# Side-chain swaps in a nanobody against an SCP2 domain protein

The target is an SCP2 domain-containing protein from Actinomycetota.

Target sequence: MASVDECRQALHDLAARLDANAETRGKLDLDRTLACRVTDLGTAFHARLTGGRLVDITDGDDPKAKIALTAASDDLIALVTGKLDVTKAVASRQVSIKANPFDLLKLRKLL

Starting nanobody (both chains numbered sequentially): EVQLVESGGGLVQAGGSLRLSCVASGIIPDDAILAWYRQPPGNERDWVATIFGGLIMDADSVKGRFTVSRDNAKNTLYLQMNSLEPEDTATYYCWDADRKIWGQGTLVTVSS

Predicted complex (target, then binder):
């Protein structure tokens, strides 16, 4: 079980990695609000995914987010650090995603 | 090239059921992102349901009434439609997001 601070830092580390690779992923035409819900901690984060970048990471839920990801703390960290494949995580129900299929395709490419 | 062909549409009374099929002409990977959309007369295509590996998602408008499933041995995507309403009248399309291909569509008409 990871802490809230560890989850927050993992999200900021992901944002930094996406910023470093923005030119490579700059063809992803996606501008969406995102919520990330951490089941075992009872907390959430929200952010904006735009131009292949993750920005405005903020504590708290966004119930109107167009993309919602739900996972336990350890699974969230494994997913965003690239240690857990998103397709396998979904198949094993370690991660739940709410997104339309166009957005889901683009999310799969980012993770 | 892979093609998608929908079938199973037709005229049905409100409260009735239909099962739509979408057959692919080639192998679609087990982890493909596949979806059903529908286009009501005079309107844009609306998302209905998605299957992606073990994940199934559906639109709120069809929740609890429609079920998407897949038979990988037959290269077929299904949409089971129960408790049909006149508002479900539309042309239904299957969509392969990875290959960016649509089927031709199958018309569902629900009479009151």
């Amino acid at each position: 079980m990871a802490s809230v601070d560890e989850c927050r830092q993992a999200l900021h580390d992901l944002a930094a990695r996406l910023d470093a690779n923005a030119e490579t992923r700059g063809k992803l035409d996606l501008d969406r609000t995102l919520a990330c819900r951490v089941t075992d901690l009872g907390t959430a984060f929200h952010a904006r995914l735009t131009g292949g970048r993750l920005v405005d990471i903020t504590d708290g839920d966004d119930p109107k987010a167009k993309i919602a990801l739900t996972a336990a703390s350890d699974d969230l960290i494994a997913l965003v650090t690239g240690k857990l494949d998103v397709t396998k995580a979904v198949a094993s129900r370690q991660v739940s995603i709410k997104a339309n299929p166009f957005d889901l395709l683009k999310l799969r490419k980012l993770l | 090239e892979v093609q998608l062909v929908e079938s199973g549409g037709g005229l049905v009374q409100a409260g009735g059921s239909l099962r739509l099929s979408c057959v692919a002409s080639g192998i679609i990977p087990d982890d493909a992102i596949l979806a059903w959309y529908r286009q009501p007369p005079g309107n844009e295509r609306d998302w209905v349901a998605t299957i992606f590996g073990g994940l199934i998602m559906d639109a709120d408008s069809v929740k609890g009434r429609f079920t998407v499933s897949r038979d990988n041995a037959k290269n077929t995507l299904y949409l089971q439609m129960n408790s049909l309403e006149p508002e479900d009248t539309a042309t239904y399309y299957c969509w392969d997001a990875d290959r960016k291909i649509w089927g031709q569509g199958t018309l569902v008409t629900v009479s009151s």

Nothing here was measured: all structures and effects on binding are computed predictions.

## Round 1: I33P

The binder's I33, in CDR1, lies against the target's helical residues P101, L104, L105 and R108. Swapping it for proline gives a large loss of predicted affinity, and the starting design remains the template.

The variant cannot be placed reliably on the target. Proline has less reach and restricts the backbone, and either could spoil the fit.

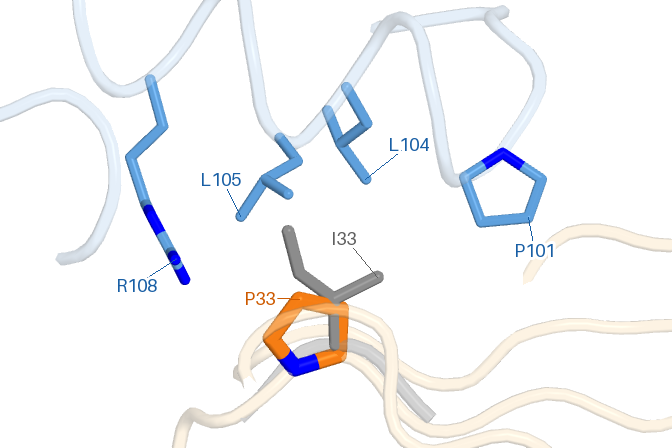
I33P, laid onto the template's pose, near target P101, L104, L105 and R108, with the old side chain gray, the new one orange and target residues blue. These views use one predicted model apiece and draw its polar contacts as dashes; a bond that most other predictions lack is treated as absent in the text.

## Round 2: F52I

The binder's F52, in CDR2, spans two target helices, touching T87 and V90 on one and L104 and R108 on the other. With isoleucine, predicted affinity is lower than the template's.

No dependable binding mode emerges. Isoleucine is hydrophobic too, but probably cannot bridge the helices as a broad ring does.

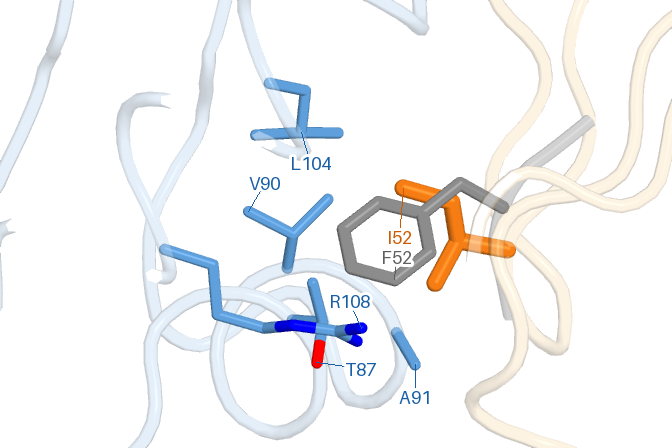
F52I with target T87, V90, A91, L104 and R108.

## Round 3: D98V

In CDR3, the binder's D98 forms a salt bridge with target R108. Valine here signals a possible affinity loss in the model, and the template stands.

The variant's placement is uncertain. Valine cannot pair with arginine, so the likely cost is leaving that positive charge without its partner.

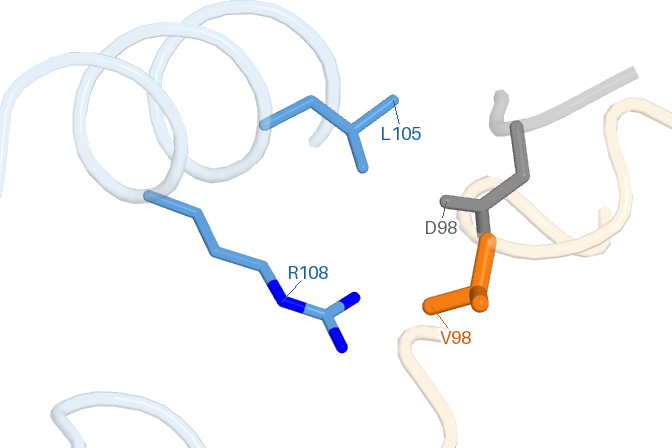
D98V beside target L105 and R108.

## Round 4: G54L

The binder's G54, in CDR2, only grazes target A91. The leucine variant is predicted to associate less readily than the template.

There is no trustworthy pose to inspect. Leucine may crowd the loop or restrict a backbone that glycine leaves flexible.

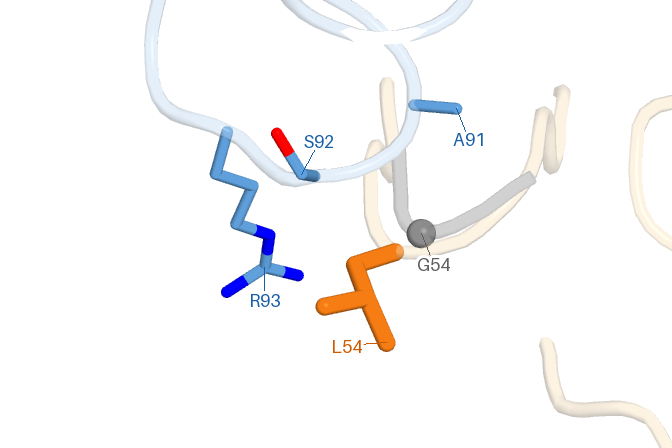
G54L near target A91, S92 and R93.

## Round 5: I33L

This swap replaces the binder's I33, which meets target P101, L104, L105 and R108, with its isomer leucine. The result is a loss of predicted affinity.

Again the complex is poorly defined. Leucine has the same volume but branches farther from the backbone, which suggests that shape matters here.

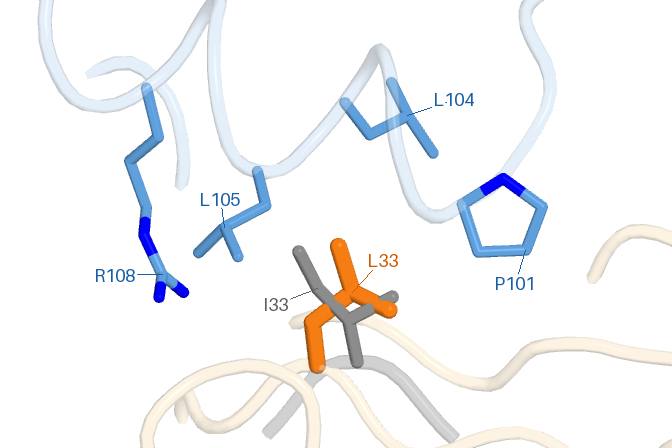
I33L among target P101, L104, L105 and R108.

## Round 6: A97Y

The binder's A97, in CDR3, makes glancing contact with target P101 and L105. With tyrosine, modelled affinity is lower, and the starting design stays the template.

The variant finds no convincing position. A large ring probably needs more room than this helix leaves.

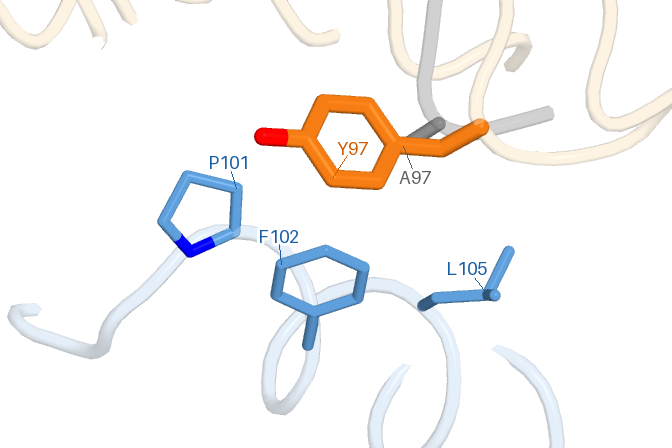
A97Y facing target P101, F102 and L105.

## Round 7: T50L

The binder's T50, at the start of CDR2, just brushes target P101. Leucine here points to a large gain in predicted affinity, and T50L becomes the template.

L50 settles against both P101 and L104, plausibly filling a hydrophobic space that the short, polar threonine leaves open. Elsewhere on the binder, W47 reaches target N100 and D60 forms a salt bridge with target K98, while I33 lets go of P101.

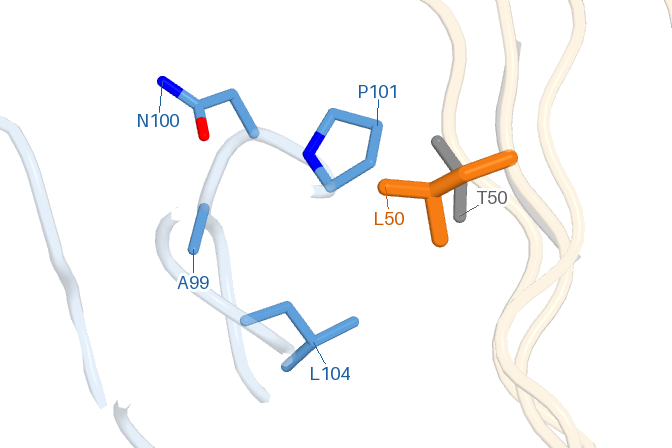
T50L with target A99, N100, P101 and L104.

## Round 8: A97Q

In the new template, the binder's A97 rests against target L105. The glutamine variant is predicted to associate far less readily.

Its pose is unresolved. Glutamine is long and polar, a poor partner for leucine, and like tyrosine it may overfill the space.

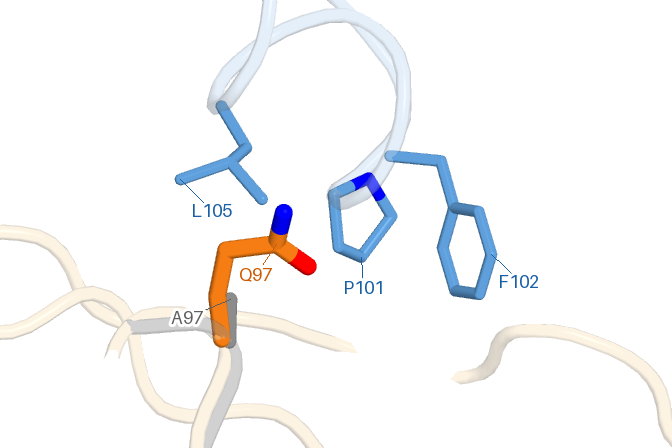
A97Q, laid onto the template's pose, near target P101, F102 and L105.

## Round 9: I33V

The binder's I33 now contacts target L104, L105 and R108. Trimming it to valine brings a large loss of predicted affinity.

No reliable complex results. Valine keeps the branch near the backbone but is a carbon shorter. Taken with proline and leucine, this suggests the site needs both the length and the shape of isoleucine.

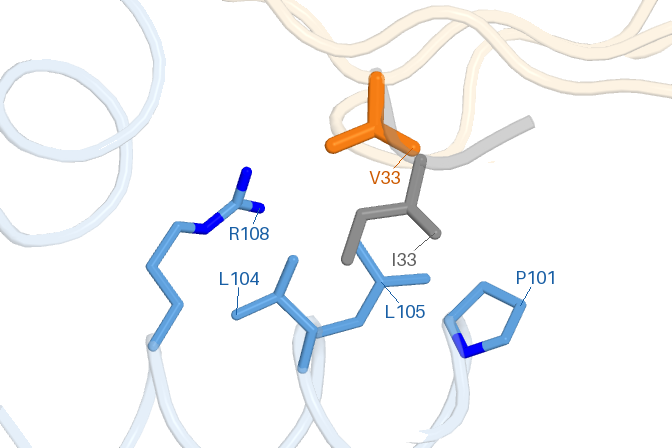
I33V against target P101, L104, L105 and R108.

## Round 10: G54A

This swap adds a methyl group to the binder's G54, which still only skims target A91. Predicted affinity is much lower than the template's.

A54 makes proper contact with A91, so the contacts do not explain the drop. The loop may need glycine's flexibility in this template, but that is conjecture.

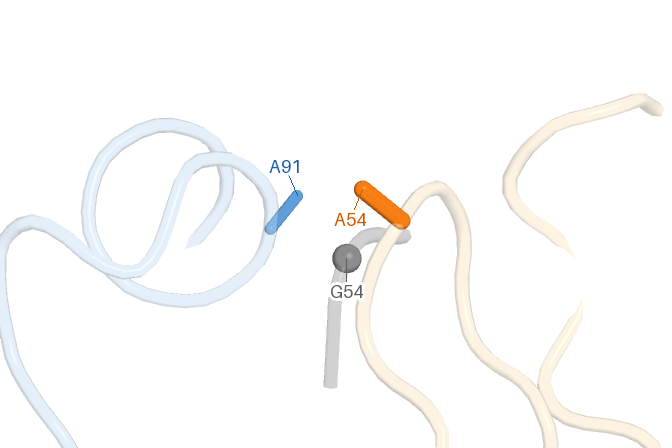
G54A next to target A91.

## Round 11: L50Q

The binder's L50 sits against target P101 and L104. Glutamine registers as a possible affinity loss in the prediction, so leucine stays.

Q50 keeps P101 and hydrogen-bonds to the backbone of target A99, and the binder's I33 regains P101. But position 50 no longer touches L104, as was also true with threonine. The hydrogen bond apparently cannot repay the lost hydrophobic contact.

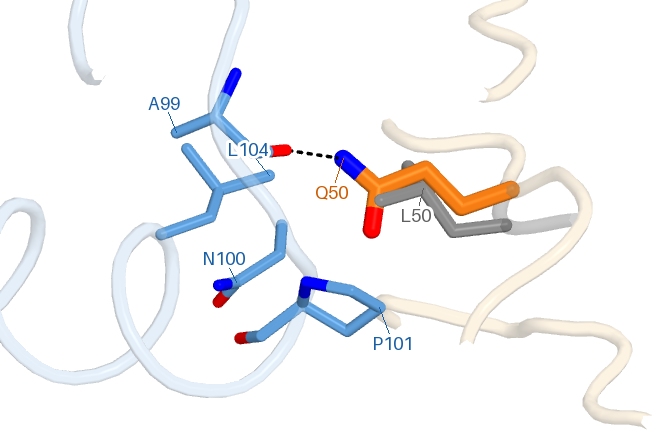
L50Q with target A99, N100, P101 and L104.

## Round 12: F52I

This swap returns on the T50L template, where the binder's F52 still touches target T87, V90, L104 and R108. The variant is predicted to associate far less readily.

Once more it has no dependable pose. The nearby L50 contacts L104 in the template, yet seems unable to stand in for the ring.

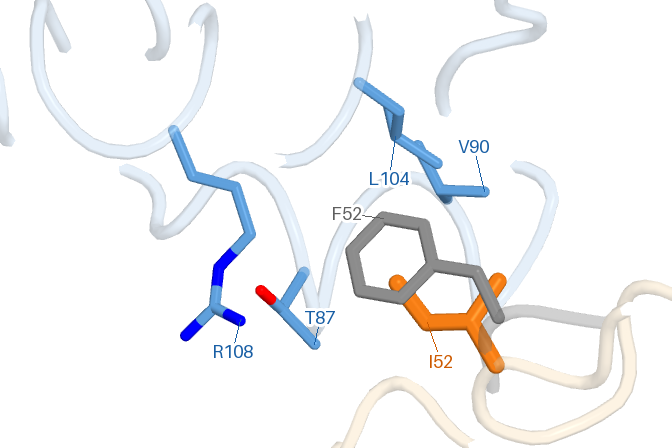
F52I with target T87, V90, L104 and R108.

## Round 13: I56T

The binder's I56, in CDR2, has no persistent contact with the target. Threonine leaves predicted affinity about level, and the swap is not carried forward.

T56 does not engage the target either, which probably explains the tolerance. In the binder, I33 picks up target P101 and A97 loses target L105, with no evident net effect.

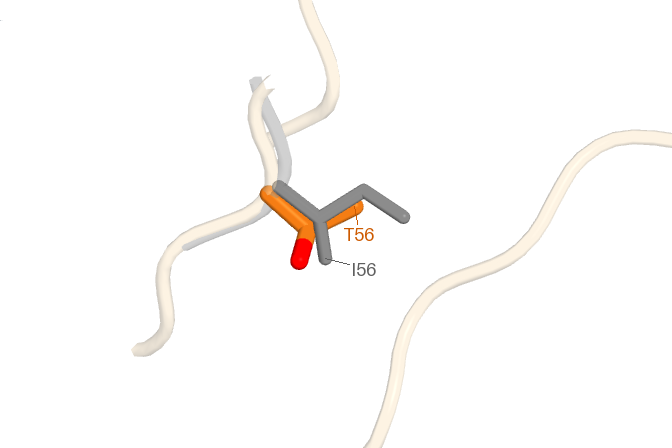
I56T, with no target residue close enough to draw.

## Round 14: M57N

The binder's M57, in CDR2, leans on K98 in a target strand. With asparagine, predicted affinity is higher, and T50L/M57N becomes the template.

N57 keeps K98 and hydrogen-bonds to the backbone of target I97 and A99. An amide can both donate and accept hydrogen bonds, which likely suits this accessible backbone. The binder's D58 also gains a backbone hydrogen bond with K98, and its W47 reaches A99. In exchange, the binder's D60 loses its salt bridge to K98, and its D31 loses a backbone hydrogen bond with target R108.

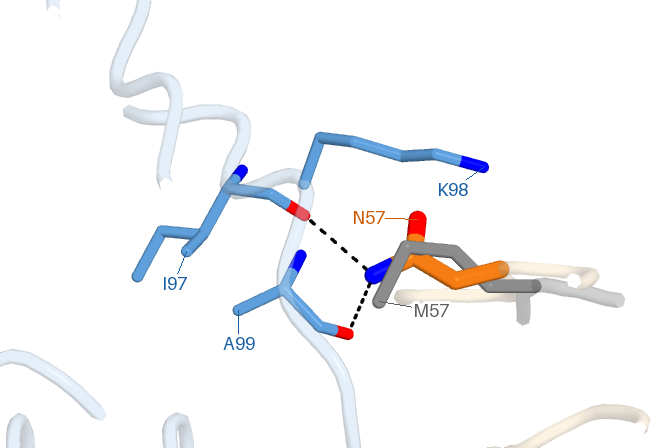
M57N alongside target I97, K98 and A99.

## Round 15: G53L

The binder's G53, in CDR2, makes no lasting contact with the target. Leucine signals a possible affinity gain in the model, and the template becomes T50L/G53L/M57N.

L53 lies against target T87 and A91, probably helping by extending the hydrophobic cover along that helix. The binder's D31 gives up T87 but recovers its backbone hydrogen bond with R108, and its W47 releases target A99.

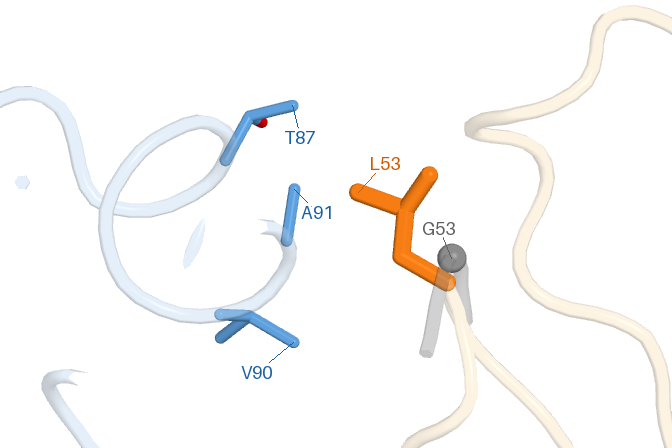
G53L with target T87, V90 and A91.

## Round 16: G54A

With L53 next door, the binder's G54 now has no regular target contact. The alanine variant is predicted to associate about as readily as the template, and glycine stays.

A54 touches target A91 and R93, while the binder's L55 shifts from target V90 to L104. The same swap was very costly in round 10, so its effect seems to depend on the surrounding loop. Two swaps separate those templates, and neither can be singled out.

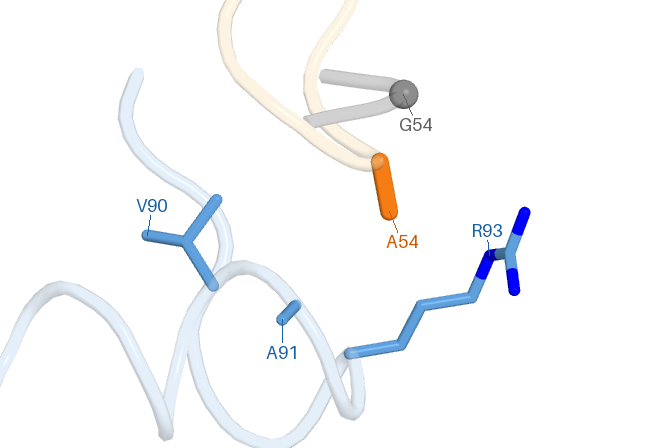
G54A near target V90, A91 and R93.

## Round 17: A97V

The binder's A97 again rests against target L105. Valine gives roughly unchanged predicted affinity and is not adopted.

V97 touches P101 as well as L105, but the binder's Y37 loses target F102 and its W95 loses P101, so the changes may cancel. Set beside tyrosine and glutamine, valine suggests there is room only for a small nonpolar group.

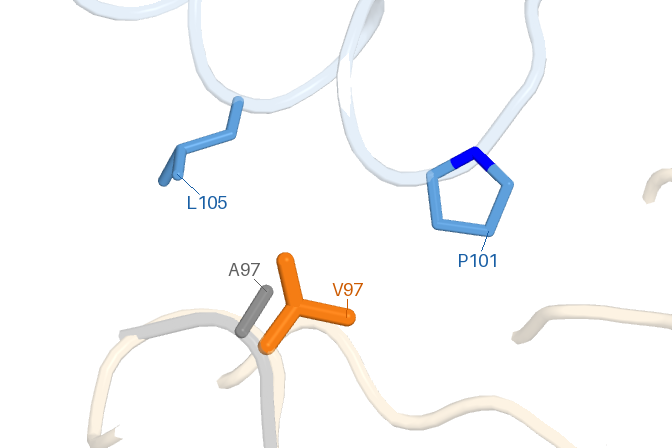
A97V against target P101 and L105.

## Round 18: D31S

The binder's D31, in CDR1, shares a backbone hydrogen bond with target R108. With serine, predicted affinity is similar, and the template is unchanged.

S31 keeps the same bond. The interaction evidently does not need the aspartate's charge, unlike the salt bridge from the binder's D98 to the same arginine.

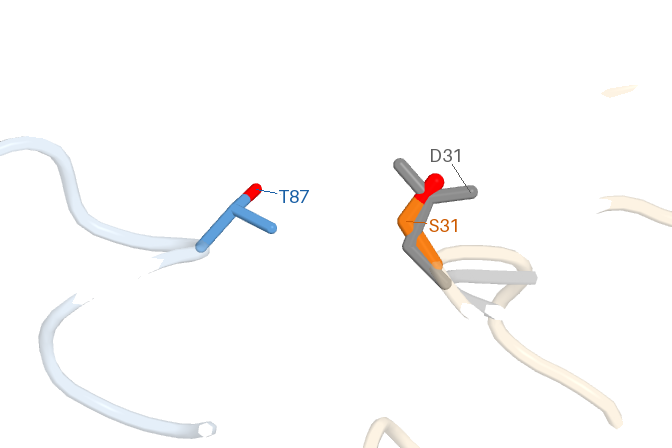
D31S near target T87.

## Round 19: N57M

This swap restores methionine in place of the binder's N57, which touches target K98 and hydrogen-bonds to the backbone of I97 and A99. The model indicates a large affinity loss, so asparagine stays.

M57 lies against I97, K98 and A99, but the hydrogen bonds are gone. This agrees with round 14 and suggests that satisfying the backbone here is worth more than covering it.

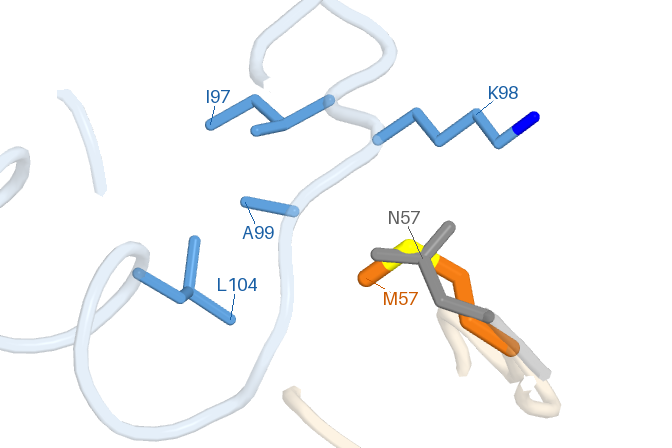
N57M with target I97, K98, A99 and L104.

## The best design and what the target wants

The best design is T50L/G53L/M57N, which has a confidently modelled interface and much higher predicted affinity than the start.

Final sequence: EVQLVESGGGLVQAGGSLRLSCVASGIIPDDAILAWYRQPPGNERDWVALIFLGLINDADSVKGRFTVSRDNAKNTLYLQMNSLEPEDTATYYCWDADRKIWGQGTLVTVSS

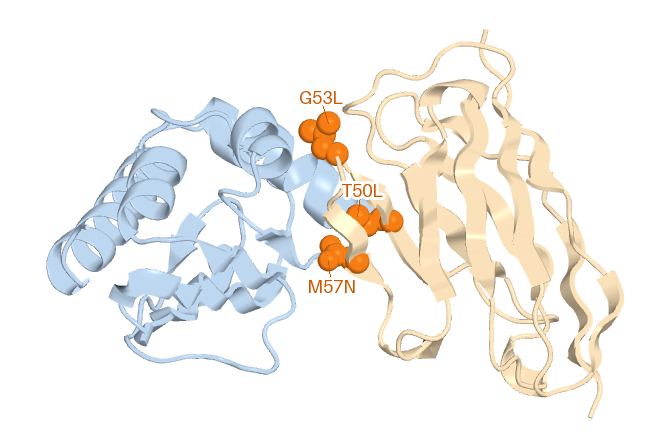
The whole final complex, with the target pale blue, the binder pale orange and the side chains that differ from the start as orange spheres.

The predictions favor well-fitted hydrophobic side chains over the target's helices. On the binder, that means isoleucine at 33 against target L104, L105 and R108, leucine at 50 against P101 and L104, phenylalanine at 52 bridging the helices, and leucine at 53 over T87 and A91. The binder's A35, Y37, W47 and W95 surround target P101, and its L55 covers V90 and I97, though none of these was varied.

Polar groups are favored where they have a specific partner: asparagine at binder position 57 for the backbone of target I97 and A99, and aspartate at 98 for target R108. Binder positions 31 and 56 tolerate the small polar swaps tried.

The predictions argue against reshaping the binder's I33, replacing its F52 ring, putting a polar residue at 50 or a hydrophobic one at 57 or 98, and going beyond a small nonpolar side chain at 97. Glycine is the safest choice at 54, where alanine is at best neutral despite adding contact.